The surface in question, on the acyl-CoA thioesterase of Azovibrio restrictus, is an exposed β-strand edge with a helix running alongside it. A 76-residue minibinder pairs its first strand with that edge and rests its second helix against the target's helix.

Target sequence: MPKEENMFGDIFGGWVMAHVDLAGGVEAMRYSRGRVATVAVNAFQFHQPVSSGDVVSFYARVLSVGRTSMTIAVEVYAERHPQNPVTVKVTEATLTYVAMGPDGNKRDVPRENA

Starting binder: VVIIDLIILKPSADEETRRWVERRLRRLARLPEEPGSIRVPAMVFPDDSSAEGVEREAKLFRRLLEDLRDRFGIRI

Modelled complex:
């Protein structure tokens, strides 16, 4: 376990990134209607830490879609403890997922018809 | 759009903080659901590698997959 993340006194880095990937993956599964795999973290910028008592919200949405891939934006906000009741942006990331078939090969992302 | 609301609680949190967090979690669980989206509130203990911590993360993932199945007909 990386100890440097705890030296800042607040929850940080690895926990946030793991849940960014969780939110992004579920959004990719929802969009593509099936299994996905994470293939890249394209951008990641930290703005604010998170602390015990925060409500941390992960918002994942599709930015763009290729033949088998999806680019997902995840924004992360923290609602602070009621004694300091503000909402701050914690981080944002862009991740790439590919749609996976039952045979373990890539599959096309389904196209929506109007 | 997927929205995951996680209320962070360290193992060292005092009883008052724990009660406040539990009330917040219940409030979040009652928020209206937007059509075409998933929203799951959960309480988490970051950096908890114990069997209990692992099980909490597994439960979060299962709830997300259940929402995919029940609301969108998607089986993973």
């Amino acid at each position: 376990m990386p100890k440097e993340e705890n030296m800042f006194g607040d929850i940080f880095g690895g926990w946030v990134m793991a849940h960014v990937d969780l939110a992004g993956g579920v959004e990719a599964m929802r969009y593509s209607r099936g299994r996905v795999a994470t293939v890249a973290v394209n951008a990641f910028q930290f703005h604010q830490p998170v602390s015990s008592g925060d409500v941390v919200s992960f918002y994942a949405r599709v930015l763009s879609v290729g033949r088998t891939s999806m680019t997902i934006a995840v924004e992360v906000y923290a609602e602070r403890h009621p004694q300091n009741p503000v909402t701050v942006k914690v981080t944002e990331a862009t991740l790439t997922y590919v749609a996976m078939g039952p045979d373990g090969n890539k599959r096309d992302v389904p196209r929506e018809n109007a | 759009v997927v929205i995951i609301d996680l209320i962070i609680l360290k193992p060292s949190a005092d009883e008052e903080t724990r009660r406040w967090v539990e009330r917040r979690l219940r409030r979040l669980a009652r928020l209206p659901e937007e059509p075409g989206s998933i929203r799951v509130p959960a309480m988490v203990f970051p950096d908890d590698s114990s069997a209990e911590g692992v099980e909490r993360e597994a439960k979060l993932f299962r709830r997300l997959l259940e929402d995919l199945r029940d609301r969108f007909g998607i089986r993973i």

Backbone hydrogen bonds link binder Val2, Ile4, Leu6 and Ile8 to the target between Gly53 and Ala60. Every structure and binding effect here is computed, not measured. Each mutant is built on and compared with the current lead, initially the starting binder.

V2W/W20V is predicted to diminish binding sharply. Binder Val2 sits against target Val26 and Glu27, and binder Trp20 against target Gly53, His81 and Pro82. The mutant yields no reliable complex, so crowding at position 2 and lost packing at 20 are only possibilities.

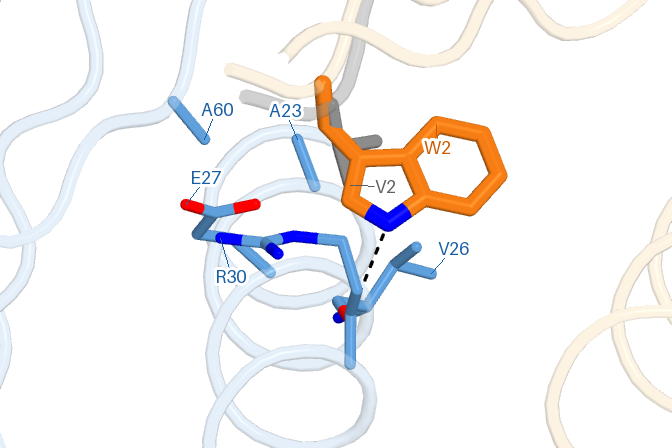
V2W near target Val26, Glu27 and Ala60, with the old side chain gray, the new one orange and target residues blue. Throughout, dashed lines are the polar contacts of just the one model drawn; the description keeps to bonds found in a majority of the models.

L6Y/R24Y is predicted to be harmful. Tyr6 keeps leucine's contacts with target Trp15, His19 and Phe58, but Tyr24, in the first helix, gives up target Val55 and a salt bridge to target Glu79. Binder Trp20 and Leu60 also lose contacts.

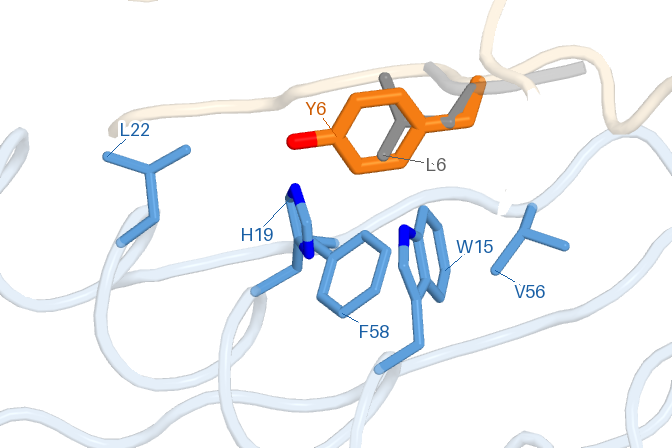
L6Y beside target Trp15, His19 and Phe58.

With I4W/L6F, predicted binding diminishes greatly. The original strand residues face the target helix, Ile4 at its Leu22 and Ala23, Leu6 at its Trp15 and His19. No dependable pose emerges, perhaps because two aromatic rings overfill that space.

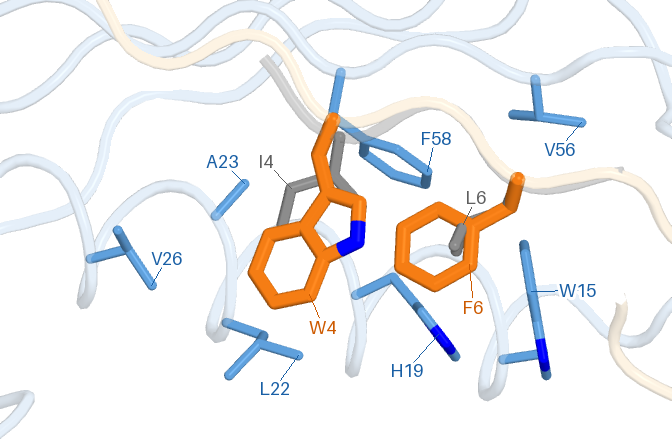
I4W/L6F with target Trp15, His19, Leu22 and Ala23.

F61Y/I76V is predicted to be harmless but no improvement, and is not kept. Tyr61 still meets target Leu22, and the shorter Val76 still reaches target Met29, Gly34 and Arg35.

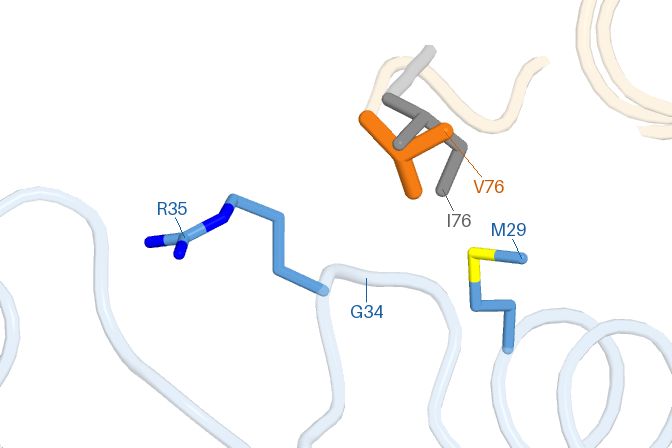
I76V next to target Met29, Gly34 and Arg35.

For I7R/G73D, the prediction is severe harm. Ile7 lies against target Val55, which the charged arginine only grazes, and loop position 73 loses a faint contact with target Arg33. Weaker hydrophobic packing may contribute, as may replacing a flexible glycine.

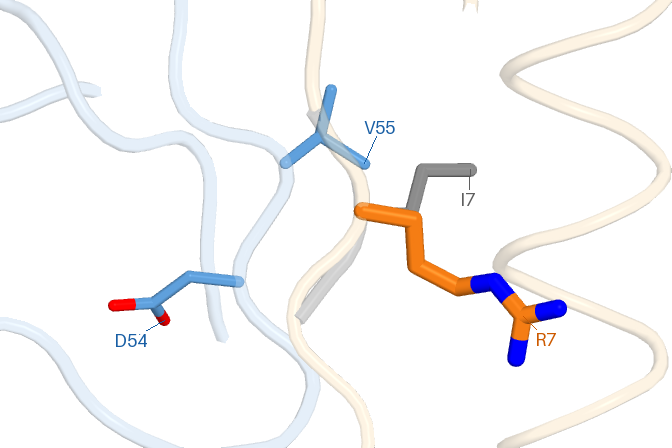
I7R alongside target Asp54 and Val55.

K10P/G36D is predicted to boost binding and becomes the current lead. Pro10 stays against target Ser52 but loses the hydrogen bond to it and the contact with target Ile11. Asp36, like the glycine, only brushes target Arg30, while binder Val2 gains target Ala23. These contacts explain little; a stiffer loop or attraction between aspartate and arginine might help.

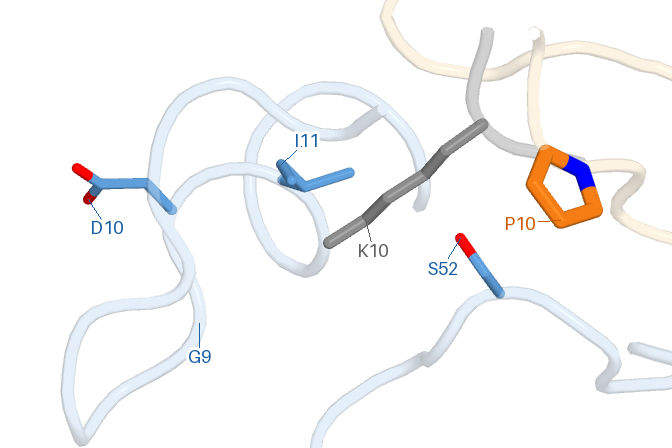
K10P near target Ile11 and Ser52.

V1N/R24Y leaves predicted binding about unchanged and is set aside. Asn1 preserves the backbone hydrogen bond to target Glu27. Tyr24 holds on to target Val55 but cannot form the salt bridge, which therefore looks dispensable. That casts suspicion on L6Y in the earlier pairing, without proving it responsible.

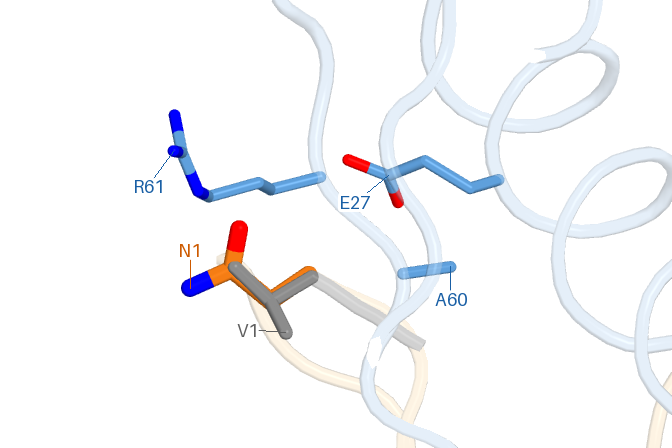
V1N with target Glu27, Ala60 and Arg61.

I4F/I7W is predicted to be very harmful. Phe4 retains target Leu22, Ala23 and Phe58, and Trp7 retains target Val55. With the partners unchanged, the contacts offer no explanation, though extra bulk could strain the paired strands.

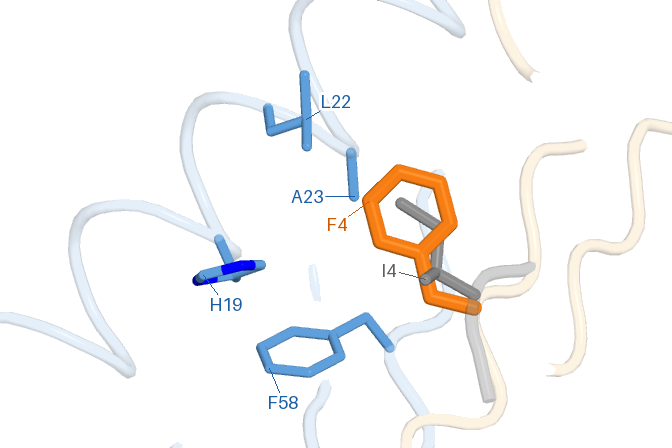
I4F among target Leu22, Ala23 and Phe58.

I4F/L60M is expected to diminish binding steeply. Phe4 keeps its partners, but Met60 leaves target Leu22, and binder Val1, Val2 and Ile8 each lose an interaction. Every mutant with an aromatic at position 4 fares badly, suggesting limited room, although each carries another mutation.

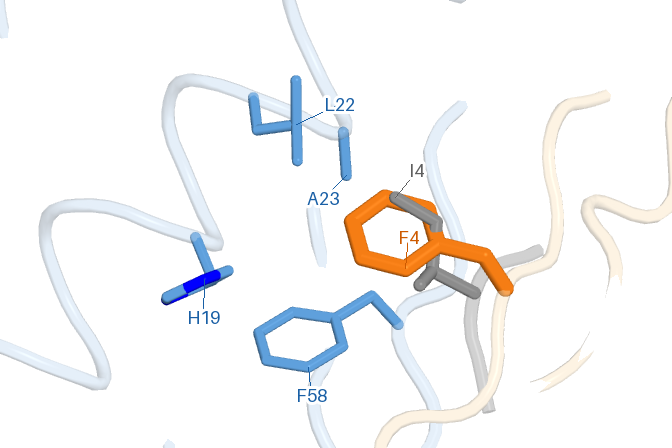
I4F facing target His19, Leu22, Ala23 and Phe58.

I38F/L68F is predicted to do considerable harm. Leu68, on the second helix, spans target Val26, Met29 and Arg30; Phe68 keeps only Val26, while Phe38 takes up Arg30. Farther off, binder Glu57 loses its hydrogen bond to target His19, hinting that the rings shift how the binder sits.

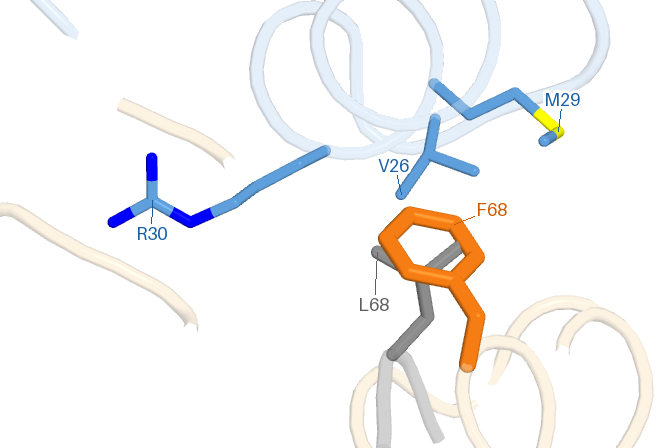
L68F beside target Val26, Met29 and Arg30.

L6Q/D36Y greatly diminishes predicted binding, and no trustworthy complex is modelled. Leu6 nestles among the rings of target Trp15, His19 and Phe58, a setting that probably suits a polar amide poorly. Tyr36 also removes a negative charge near target Arg30.

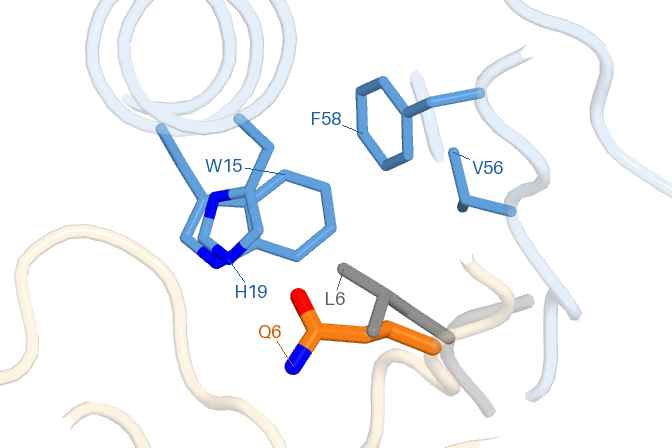
L6Q among target Trp15, His19 and Phe58.

V2W/R39Y is predicted to be highly harmful. Val2 fits against target Ala23, Val26 and Glu27, whereas Arg39 merely skims target Tyr59. Neither mutant containing V2W can be placed with confidence, suggesting that tryptophan is too large here, though it is never tested alone.

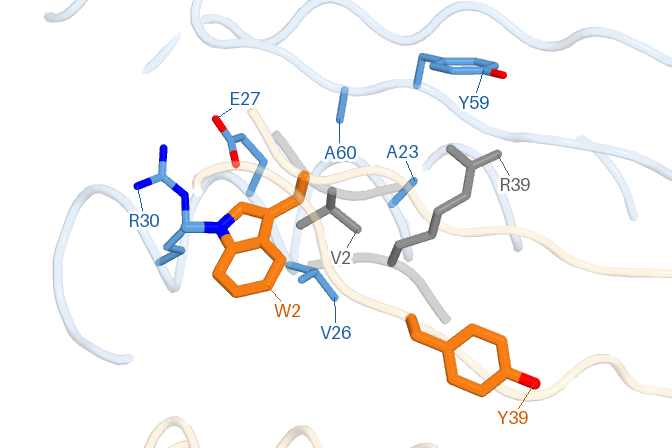
V2W/R39Y with target Ala23, Val26, Glu27 and Tyr59.

In V44M/L60N, computed binding is much diminished. Val44, on the second strand, rests on target Trp15; methionine leaves it and only just reaches target His19. Polar Asn60 lets go of target Leu22. Losing both hydrophobic contacts is a plausible cause.

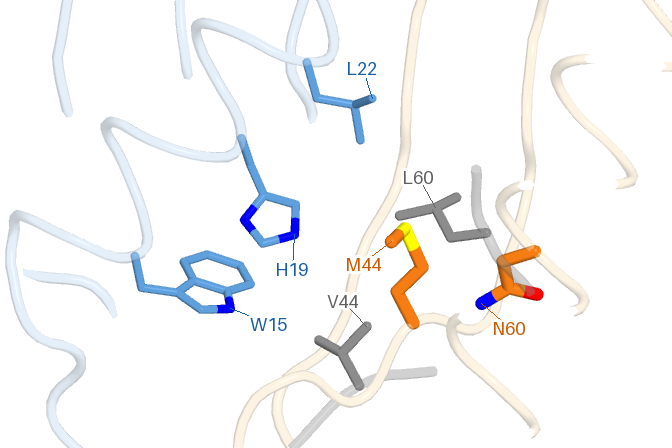
V44M/L60N near target Trp15, His19 and Leu22.

I8L/W20E is predicted to be neutral, so the current lead stands. Leu8 keeps the backbone bonds to target Gly53 and Asp54 while trading target Ser52 for Val50. Glu20 scarcely meets target Pro82, and binder Arg24 loses its salt bridge, suggesting that these first-helix contacts contribute little.

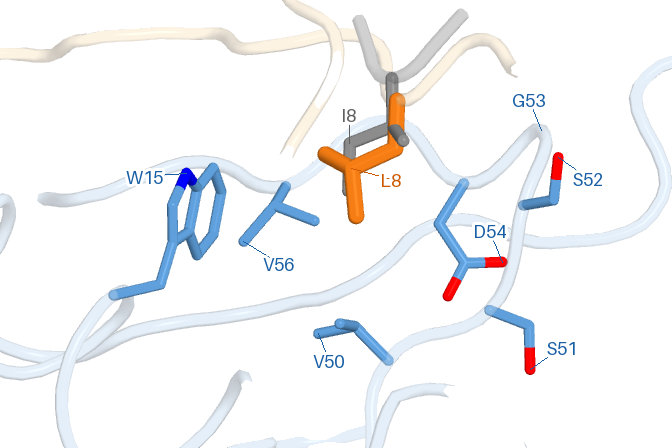
I8L beside target Trp15, Val50, Ser52 and Val56.

I3L/L64Y is predicted to diminish binding drastically. Ile3 leans on target Tyr59, and Leu64 on target Leu22 and Val26. The mutant has no reliable pose to inspect, but tyrosine might crowd the helices, and leucine favors strands less than isoleucine does.

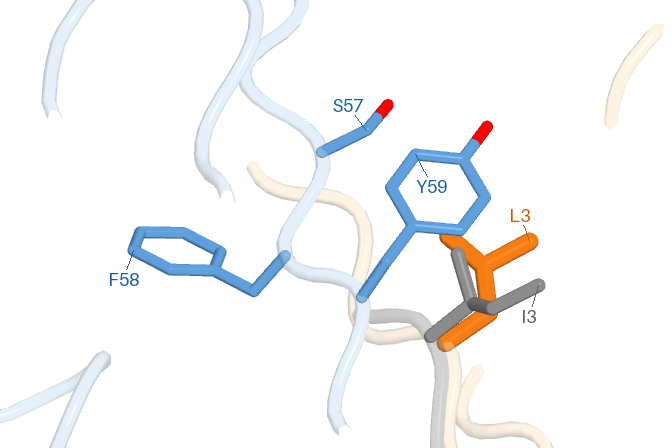
I3L with target Ser57, Phe58 and Tyr59.

G53L/I76V is predicted to be helpful, and both mutations join the current lead. The binder's Gly53, in its second helix, has no stable target contact, whereas leucine reaches target Met7. Val76 keeps isoleucine's partners, and binder Pro46 moves from target Trp15 to Phe8. Added hydrophobic contact or a steadier helix could explain the gain, though neither mutation is tested alone.

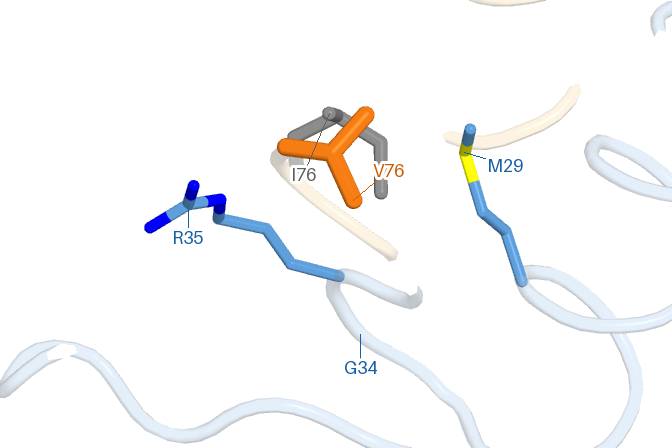
I76V against target Met29, Gly34 and Arg35.

I7N/F61Y is predicted to be strongly harmful. Asn7 exchanges packing against target Val55 for hydrogen bonds to the backbone of target Gly53 and Asp54, while binder Ile8 loses its own bond to Asp54. Tyr61 stays on target Leu22, as in the earlier harmless pairing, so disturbed strand pairing is a reasonable guess.

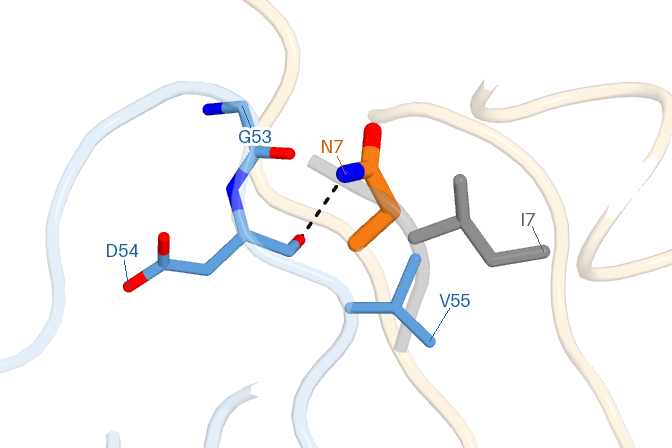
I7N near target Gly53, Asp54 and Val55.

The best design carries K10P/G36D/G53L/I76V and is predicted to bind far better than the starting binder.

Final sequence: VVIIDLIILPPSADEETRRWVERRLRRLARLPEEPDSIRVPAMVFPDDSSAELVEREAKLFRRLLEDLRDRFGIRV

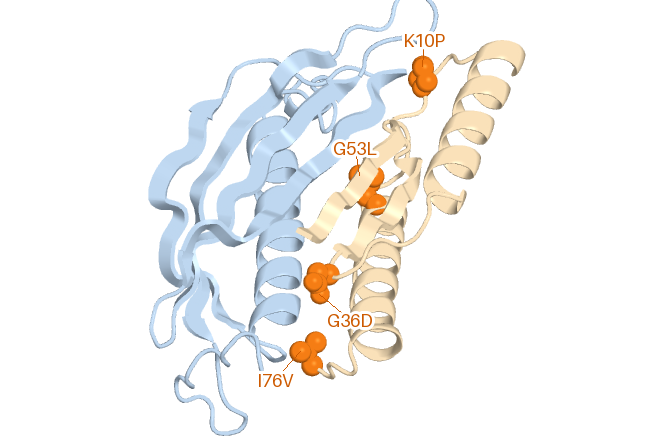
The final complex, with the target pale blue, the binder pale orange and side chains that differ from the start as orange spheres.

The predictions favor a binder strand that pairs with the target's exposed edge and carries aliphatic side chains of modest size: Val2, Ile4 and Leu6 toward the target helix, Ile7 over target Val55, and isoleucine or leucine at 8. Around it, they favor keeping binder Val44 on target Trp15, and binder Leu60, Leu64 and Leu68 along target Leu22, Val26 and Met29. At the margins, they favor Pro10 together with Asp36, and Leu53, reaching target Met7, together with Val76.

Binder positions 1, 20, 24 and 61 appear more forgiving. The changes to avoid, bearing in mind that all come from paired mutations, are aromatic rings at 2, 4, 6, 7, 64 or 68 and polar side chains at 6, 7 or 60.